Side-chain edits in a nanobody designed against an HPr family phosphocarrier protein

The target is an HPr family phosphocarrier protein from a Planctomycetales bacterium, with the sequence: MASKSGSRIVTVTNPEGLHLRPANALASLAKDFSSAVQVSHRGETVDGKSIMSLATLGAGQGVRLTIFATGEDAEEALDAIEALFADGFGENHDQTQETNQTQVGNDP

The starting nanobody, numbered sequentially along its chain like the target, is: EVQLVESGGGLVQPGGSLRLSCTASGMILRILMMGWYRQAPGNQRELAATIYTNGKTTYADSVKGRFTISRDKNTVYLQMNSLKPEDTAVYYCHLIAYPSLYDVKAYWGQGTQVTVSS

Predicted starting complex, target first:
Amino acid sequence: MASKSGSRIVTVTNPEGLHLRPANALASLAKDFSSAVQVSHRGETVDGKSIMSLATLGAGQGVRLTIFATGEDAEEALDAIEALFADGFGENHDQTQETNQTQVGNDP
Amino acid sequence: EVQLVESGGGLVQPGGSLRLSCTASGMILRILMMGWYRQAPGNQRELAATIYTNGKTTYADSVKGRFTISRDKNTVYLQMNSLKPEDTAVYYCHLIAYPSLYDVKAYWGQGTQVTVSS
């Protein structure tokens, strides 16, 4: 098989949903893979590498999305994107301070 | 920048064991996933094992029961037992992480050769 395809169902877990900042994170990660990436919500499918298209999906907290990937690295892309959604785009995690973050926080 | 340093590859007999390690360094805000992919001569790269931030692990069917992935902070390990000739490949460390807020990147190690041969 020269090309792969697959899909994963992911859930938006962060409180503010798939707004511009998480959309940027998703698009940026997807661009690291050669596979085509598509995101589907209620039958509407958009380019997973387009920040504006992702942001316009209107996917709030709790929304389930289907991620499609097609290409040589499709499985890698799906694994990575699934992990990103499970992490809540870094917006809703405040666990037991396992590493206490490896970078200084944002300034005002 | 973010760097991955791999070690632990080599030549072993069928049935033998090896332990691979990979340490991520540099400016890393948060790690989402670390893992190992492998590529044998003439084949496509394939997943061997991954470990996620929450401790969940995923294994390829071909290594399940023989390989164990684990993580200690920024270092991921792959314990490979009961090695077979078909495990011969270059093993690449893989990292999905935030180097900064609102940016997520995929990183790859340089690869380490594992050869299983009598």

All structures and binding outcomes described here are computational predictions, and none comes from an assay.

The first mutant changes tyrosine 98 to lysine in the binder's CDR3, and is predicted to bind far worse than the starting design, which remains the incumbent. Tyr98 rests against the target's Leu84 and Phe89 and forms hydrogen bonds with Asp87 and the backbone of Gly90. The mutant has no reliable pose, so its contacts cannot be read, but a flexible, charged chain is probably a poor substitute for a ring beside hydrophobic residues.

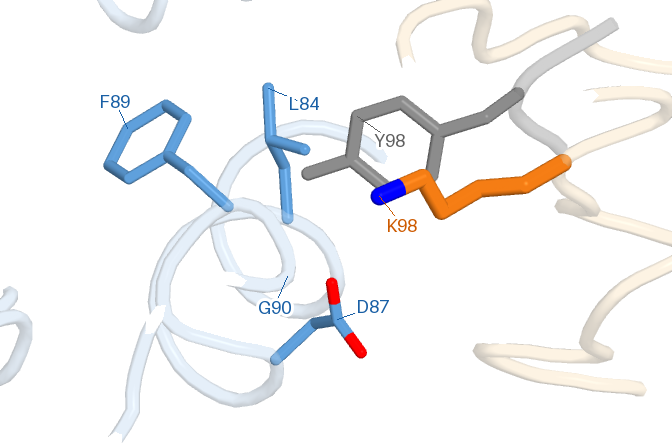
Tyrosine 98 to lysine near the target's Leu84, Asp87, Phe89 and Gly90, with the old side chain gray, the new one orange and target residues blue. Throughout, dashed lines are the polar contacts of just the one model drawn; the text goes by what most predictions agree on, which may be fewer bonds.

With tyrosine 98 changed to glycine, the binder is expected to bind less readily. Gly98 makes no lasting contact and the pose shifts. The binder's Gln44 and Arg45 reach the target's Lys4, but its Asp103 loses a hydrogen bond to Ser28. Contacts gained elsewhere apparently cannot make up for the missing ring.

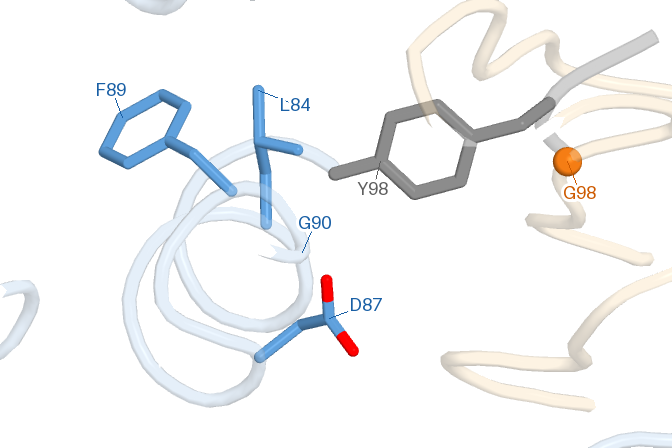
Tyrosine 98 to glycine, with the target's Leu84, Asp87, Phe89 and Gly90.

Once leucine 29 to asparagine, leucine 32 to tryptophan and alanine 106 to leucine are combined, predicted binding falls sharply. In the incumbent's CDR1, Leu29 only grazes the target's tail, whereas Leu32 lies against Ala83, Leu84 and Asp87. Ala106, in CDR3, sits against the target's Asp32 and Phe33. Enlarging the side chains at 32 and 106 may crowd the interface, but no dependable pose emerges and no single edit can be blamed.

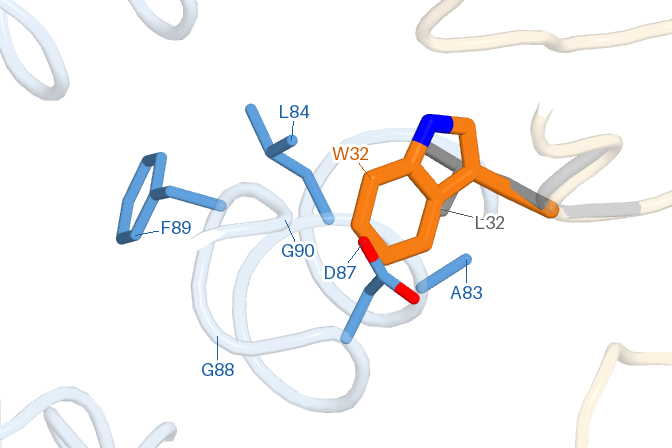
Leucine 32 to tryptophan, laid onto the incumbent's pose, with the target's Ala83, Leu84, Asp87 and Phe89.

The computed outcome for tyrosine 98 to glutamine, relative to the incumbent, is a loss. Gln98 merely brushes the target's Arg21 and keeps none of the tyrosine's contacts, although the shifted pose gives the binder's Lys105 a salt bridge with Asp32. An amide can form hydrogen bonds, but it offers little of the nonpolar surface that Leu84 and Phe89 seem to require.

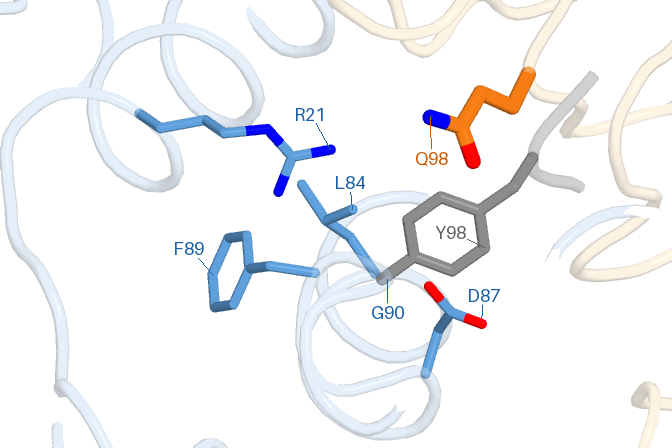
Tyrosine 98 to glutamine, with the target's Arg21, Leu84, Asp87 and Phe89.

In terms of predicted binding, the tyrosine 98 to arginine mutant is impaired. Arg98 forms a salt bridge with the target's Asp87, and as the pose shifts the binder's Lys56 forms another with Glu82. The packing on Leu84 and Phe89 is gone, however, which suggests that pairing charges is worth less here than covering the hydrophobic patch.

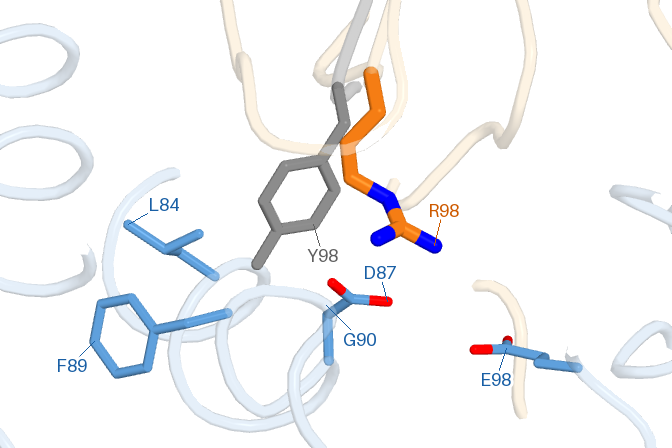
Tyrosine 98 to arginine, with the target's Leu84, Asp87, Phe89 and Glu98.

Tyrosine 102 to tryptophan, also in CDR3, is a large gain for modelled binding, and this mutant becomes the incumbent. Tyr102 lies against the target's Arg21 and hydrogen-bonds through its backbone to Asn24. Trp102 keeps both interactions and extends its packing to Leu20 and Asn24, as suits a broader ring on this helix. The surrounding loop also resettles: Leu101 and Val104 gain backbone hydrogen bonds to the target's Arg21 and Ser28, and Lys105 pairs with Asp32, while Asp103 loses its bond to Ser28. The benefit probably comes from both the ring and the reseated loop.

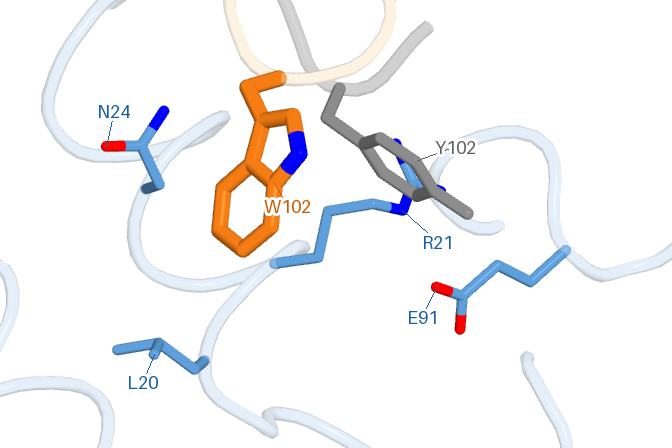
Tyrosine 102 to tryptophan, with the target's Leu20, Arg21 and Asn24.

As for isoleucine 96 to valine, the binder is predicted to bind better, and the edit is carried forward alongside Trp102. Both side chains, at the base of CDR3, pack against the target's Leu29 and Ala80, so the contacts do not explain the gain. The pose shifts, and the shorter side chain may let the surfaces fit more comfortably.

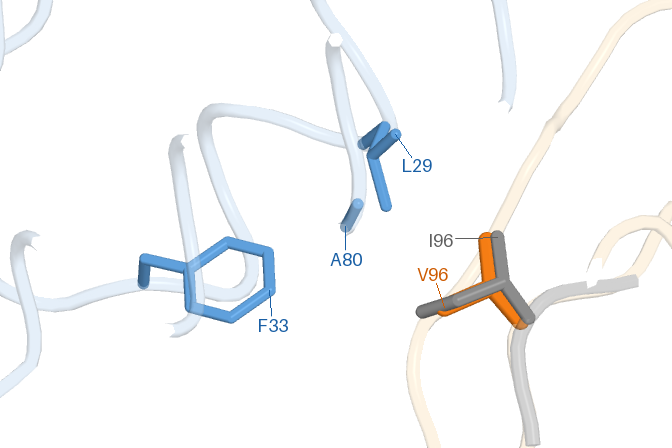
Isoleucine 96 to valine, with the target's Leu29, Phe33 and Ala80.

With tyrosine 98 changed to aspartate, the binder is expected to bind far less readily. In the present incumbent, Tyr98 still covers the target's Leu84 and Phe89, and now hydrogen-bonds to the backbone of Phe89. Asp98 holds no stable contact, and the binder's Leu101 and Trp102 lose their backbone bonds to Arg21, Asn24 and Ala25. A carboxylate is plausibly unwelcome beside both a hydrophobic patch and the acidic Asp87.

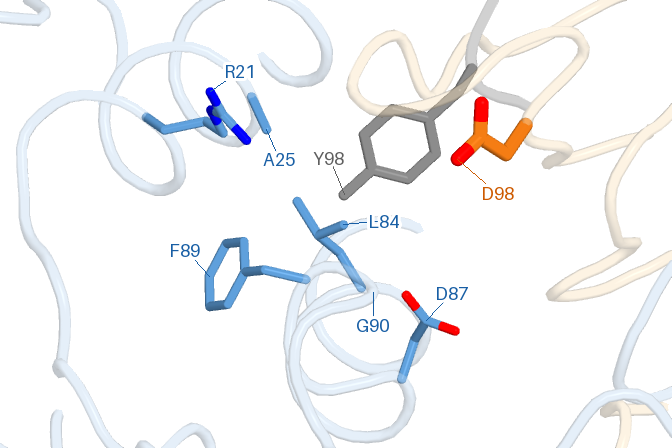
Tyrosine 98 to aspartate, with the target's Arg21, Ala25, Leu84, Asp87 and Phe89.

When leucine 29 to tyrosine, threonine 53 to serine and aspartate 103 to arginine are made together, binding is expected to stay about level, and the incumbent stands. In CDR2, Ser53 gains a hydrogen bond to the target's Asp87, where Thr53 only grazes the tail. Tyr29 lacks the leucine's backbone bond to the target's Gln103. Arg103 still packs on Ser28 but forfeits the aspartate's bond to Asn24, and Trp102 loses its backbone bond to that residue too. Gains and losses may cancel, or each may be small.

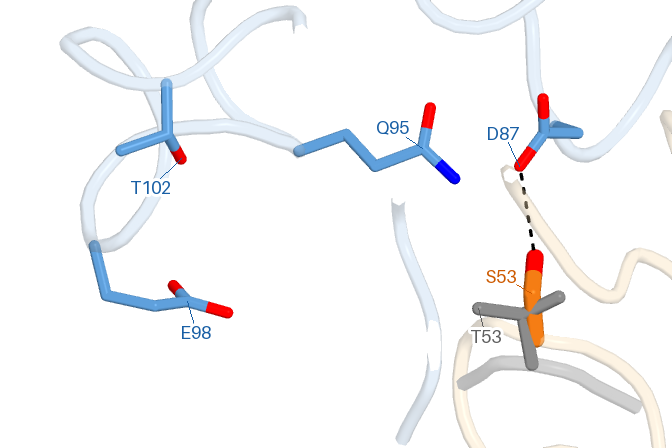
Threonine 53 to serine, with the target's Asp87, Gln95, Glu98 and Thr102.

The predicted outcome for leucine 29 to isoleucine is essentially no change, and the edit is not kept. The backbone hydrogen bond to the target's Gln103 disappears, leaving only a glancing contact with Asp107. This contact with the target's tail therefore seems to contribute little.

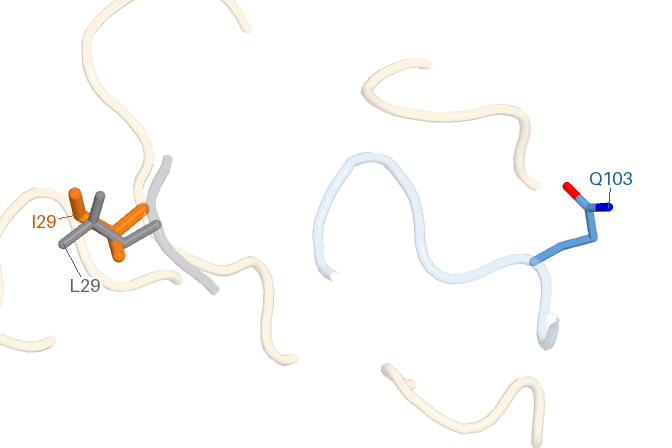
Leucine 29 to isoleucine, with the target's Gln103.

In modelled binding, the leucine 32 to glutamate mutant is severely impaired. The binder's Leu32 lies against the target's Leu84 and Asp87, and without it no credible pose is found. Glutamate would replace a hydrophobic contact and bring a negative charge close to Asp87, and either could account for the loss.

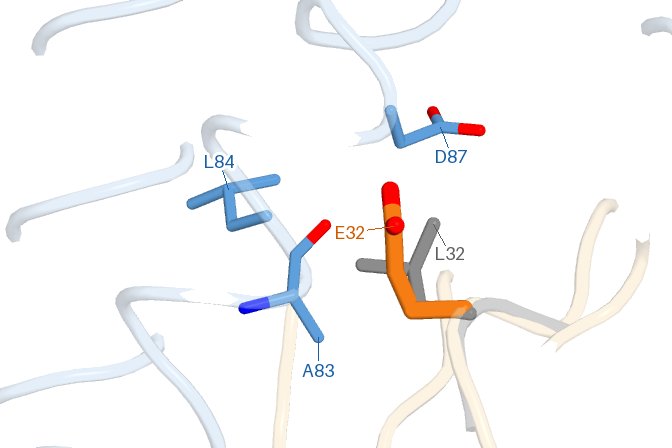
Leucine 32 to glutamate, laid onto the incumbent's pose, with the target's Ala83, Leu84 and Asp87.

The combination of asparagine 54 to proline, leucine 101 to asparagine and tryptophan 102 to glutamine is a large loss for predicted binding. The binder adopts a different pose, in which Pro54, at a previously unengaged CDR2 position, meets the target's Glu76. Asn101 and Gln102 retain none of the contacts with the helix running from Leu20 to Ala25. Losing the tryptophan is a likely contributor, given its earlier benefit, but this mutant does not separate the edits.

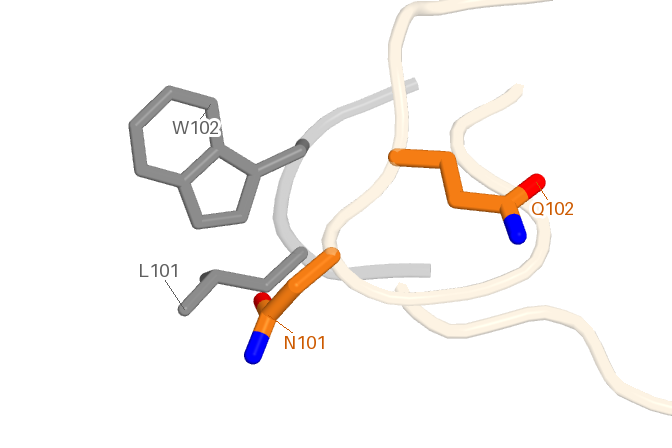
Tryptophan 102 to glutamine and leucine 101 to asparagine, with the incumbent laid onto the new pose and no target residue near enough to be drawn.

As for tyrosine 98 to threonine, the binder ends up with weaker predicted binding. Thr98 makes no persistent contact, and the backbone bonds from Leu101 and Trp102 to the target are lost, as they are with aspartate. A short side chain presumably cannot reach Leu84 and Phe89, and the tyrosine may also help hold the rest of CDR3 in place.

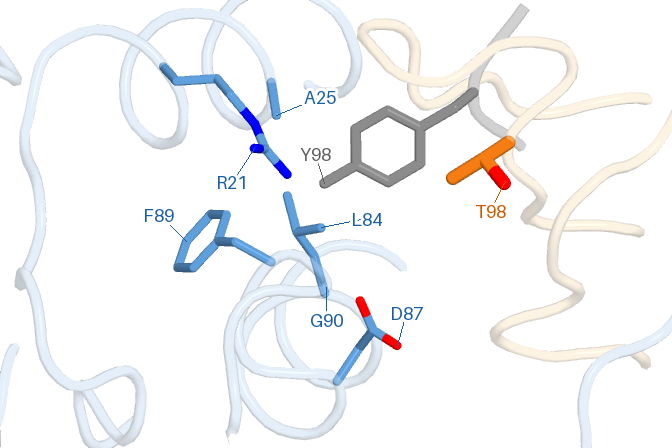
Tyrosine 98 to threonine, with the target's Arg21, Ala25, Leu84 and Phe89.

Carrying leucine 101 to glutamate, valine 104 to isoleucine and lysine 105 to isoleucine, the binder is expected to bind much less readily. Glu101 preserves the backbone bond to the target's Arg21. Val104 nestles among Ala25, Leu29 and Leu84 and makes backbone bonds to Ser28 and Leu29, whereas Ile104 keeps only the packing on Ala25. Ile105 cannot form the lysine's salt bridge with Asp32, and the binder's Val96 and Tyr98 also lose packing. Crowding at 104 and the missing charge at 105 are both plausible causes, though neither is tested alone.

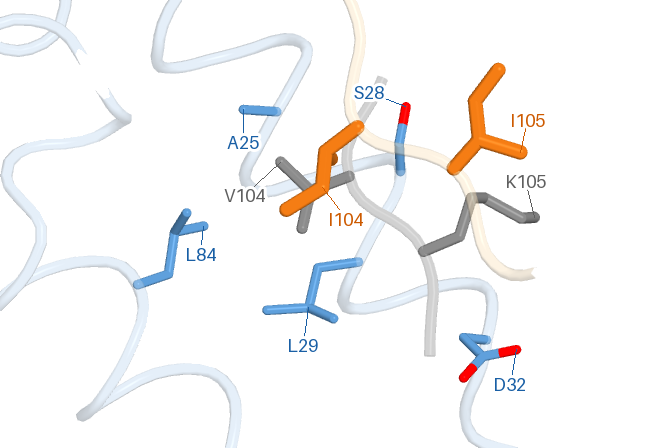
Valine 104 to isoleucine and lysine 105 to isoleucine, with the target's Ala25, Ser28, Leu29, Asp32 and Leu84.

Once arginine 30 to asparagine, tyrosine 98 to serine and alanine 106 to aspartate are introduced, computed binding drops steeply. No trustworthy pose remains. The edits remove Arg30's salt bridge with the target's Asp87, strip the ring from Leu84 and Phe89, and put an acid where Ala106 adjoins Asp32 and Phe33. The other mutants at position 98 suggest that the serine would be harmful alone, but its share is unknown.

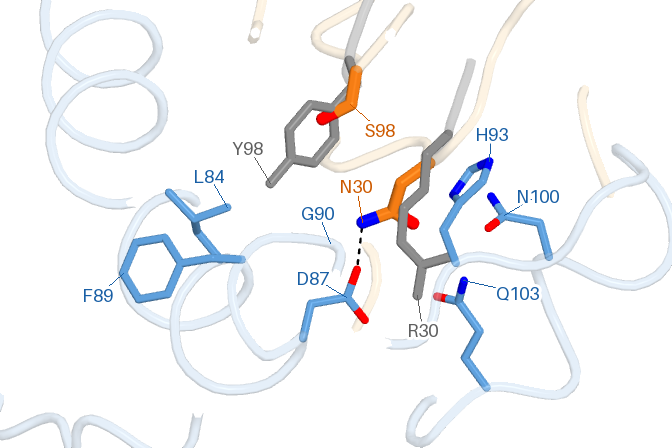
Arginine 30 to asparagine and tyrosine 98 to serine, with the target's Leu84, Asp87, Phe89 and Gly90.

The predicted outcome for tyrosine 52 to threonine, threonine 53 to serine and valine 104 to alanine together is a gain, and all three are kept. In CDR2, Thr52 gives up most of the tyrosine's contact with the target's Ala83, while Ser53 hydrogen-bonds to Asp87. Ala104 no longer packs on Leu29, but retains Ala25, Leu84 and the backbone bonds to Ser28 and Leu29. The pose shifts, bringing the binder's Tyr98 against Ala25 and Arg45 against Glu76. Smaller side chains may allow a closer fit, but no edit can be credited individually, and Ser53 also appears in an earlier mutant with no net gain.

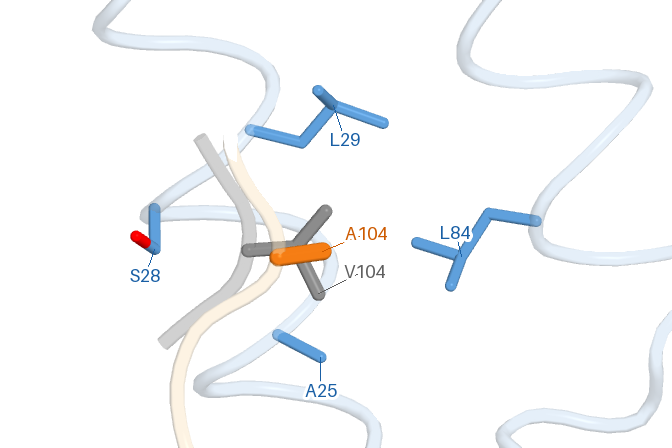
Valine 104 to alanine, with the target's Ala25, Ser28, Leu29 and Leu84.

This mutant is the best design overall, carrying Thr52, Ser53, Val96, Trp102 and Ala104. It has a confidently modelled interface and is predicted to bind far better than the starting nanobody.

Its sequence is: EVQLVESGGGLVQPGGSLRLSCTASGMILRILMMGWYRQAPGNQRELAATITSNGKTTYADSVKGRFTISRDKNTVYLQMNSLKPEDTAVYYCHLVAYPSLWDAKAYWGQGTQVTVSS

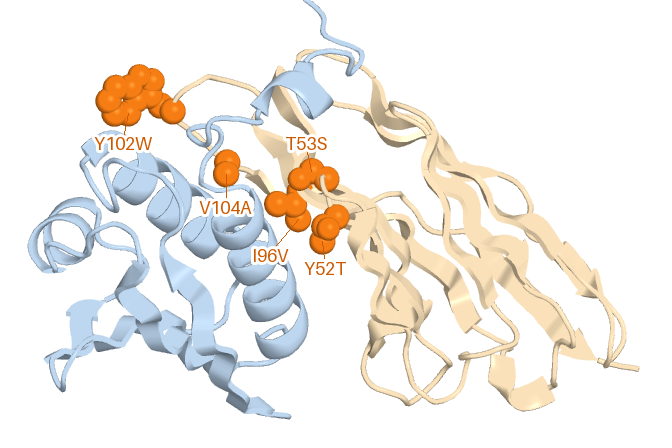
The final complex, with the target pale blue, the binder pale orange and the side chains that differ from the start shown as orange spheres.

Taken together, the predictions favor a binder whose CDR3 brings two aromatic side chains to this target. Tyrosine at 98 covers the target's Leu84 and Phe89 and outperforms every small, polar or charged replacement tried, while tryptophan at 102 spans Leu20, Arg21 and Asn24. Compact nonpolar residues appear to suit the remaining close contacts: valine at 96 against the target's Leu29 and Ala80, leucine at 32 against Leu84 and, on evidence from combined edits only, alanine at 104 and 106.

Around this core, the favored design meets acidic residues with complementary partners. The binder's Arg30 and Ser53 engage the target's Asp87, Lys105 engages Asp32, and the framework residues Tyr37, Arg45 and Arg71 engage Asp79, Glu76 and Glu98, although none of these pairings is tested in isolation. The binder's position 29 seems tolerant of change. The predictions argue against acids at 32 or 98, against trading the ring at 98 for a salt bridge and, more tentatively, against added bulk at 32, 104 or 106.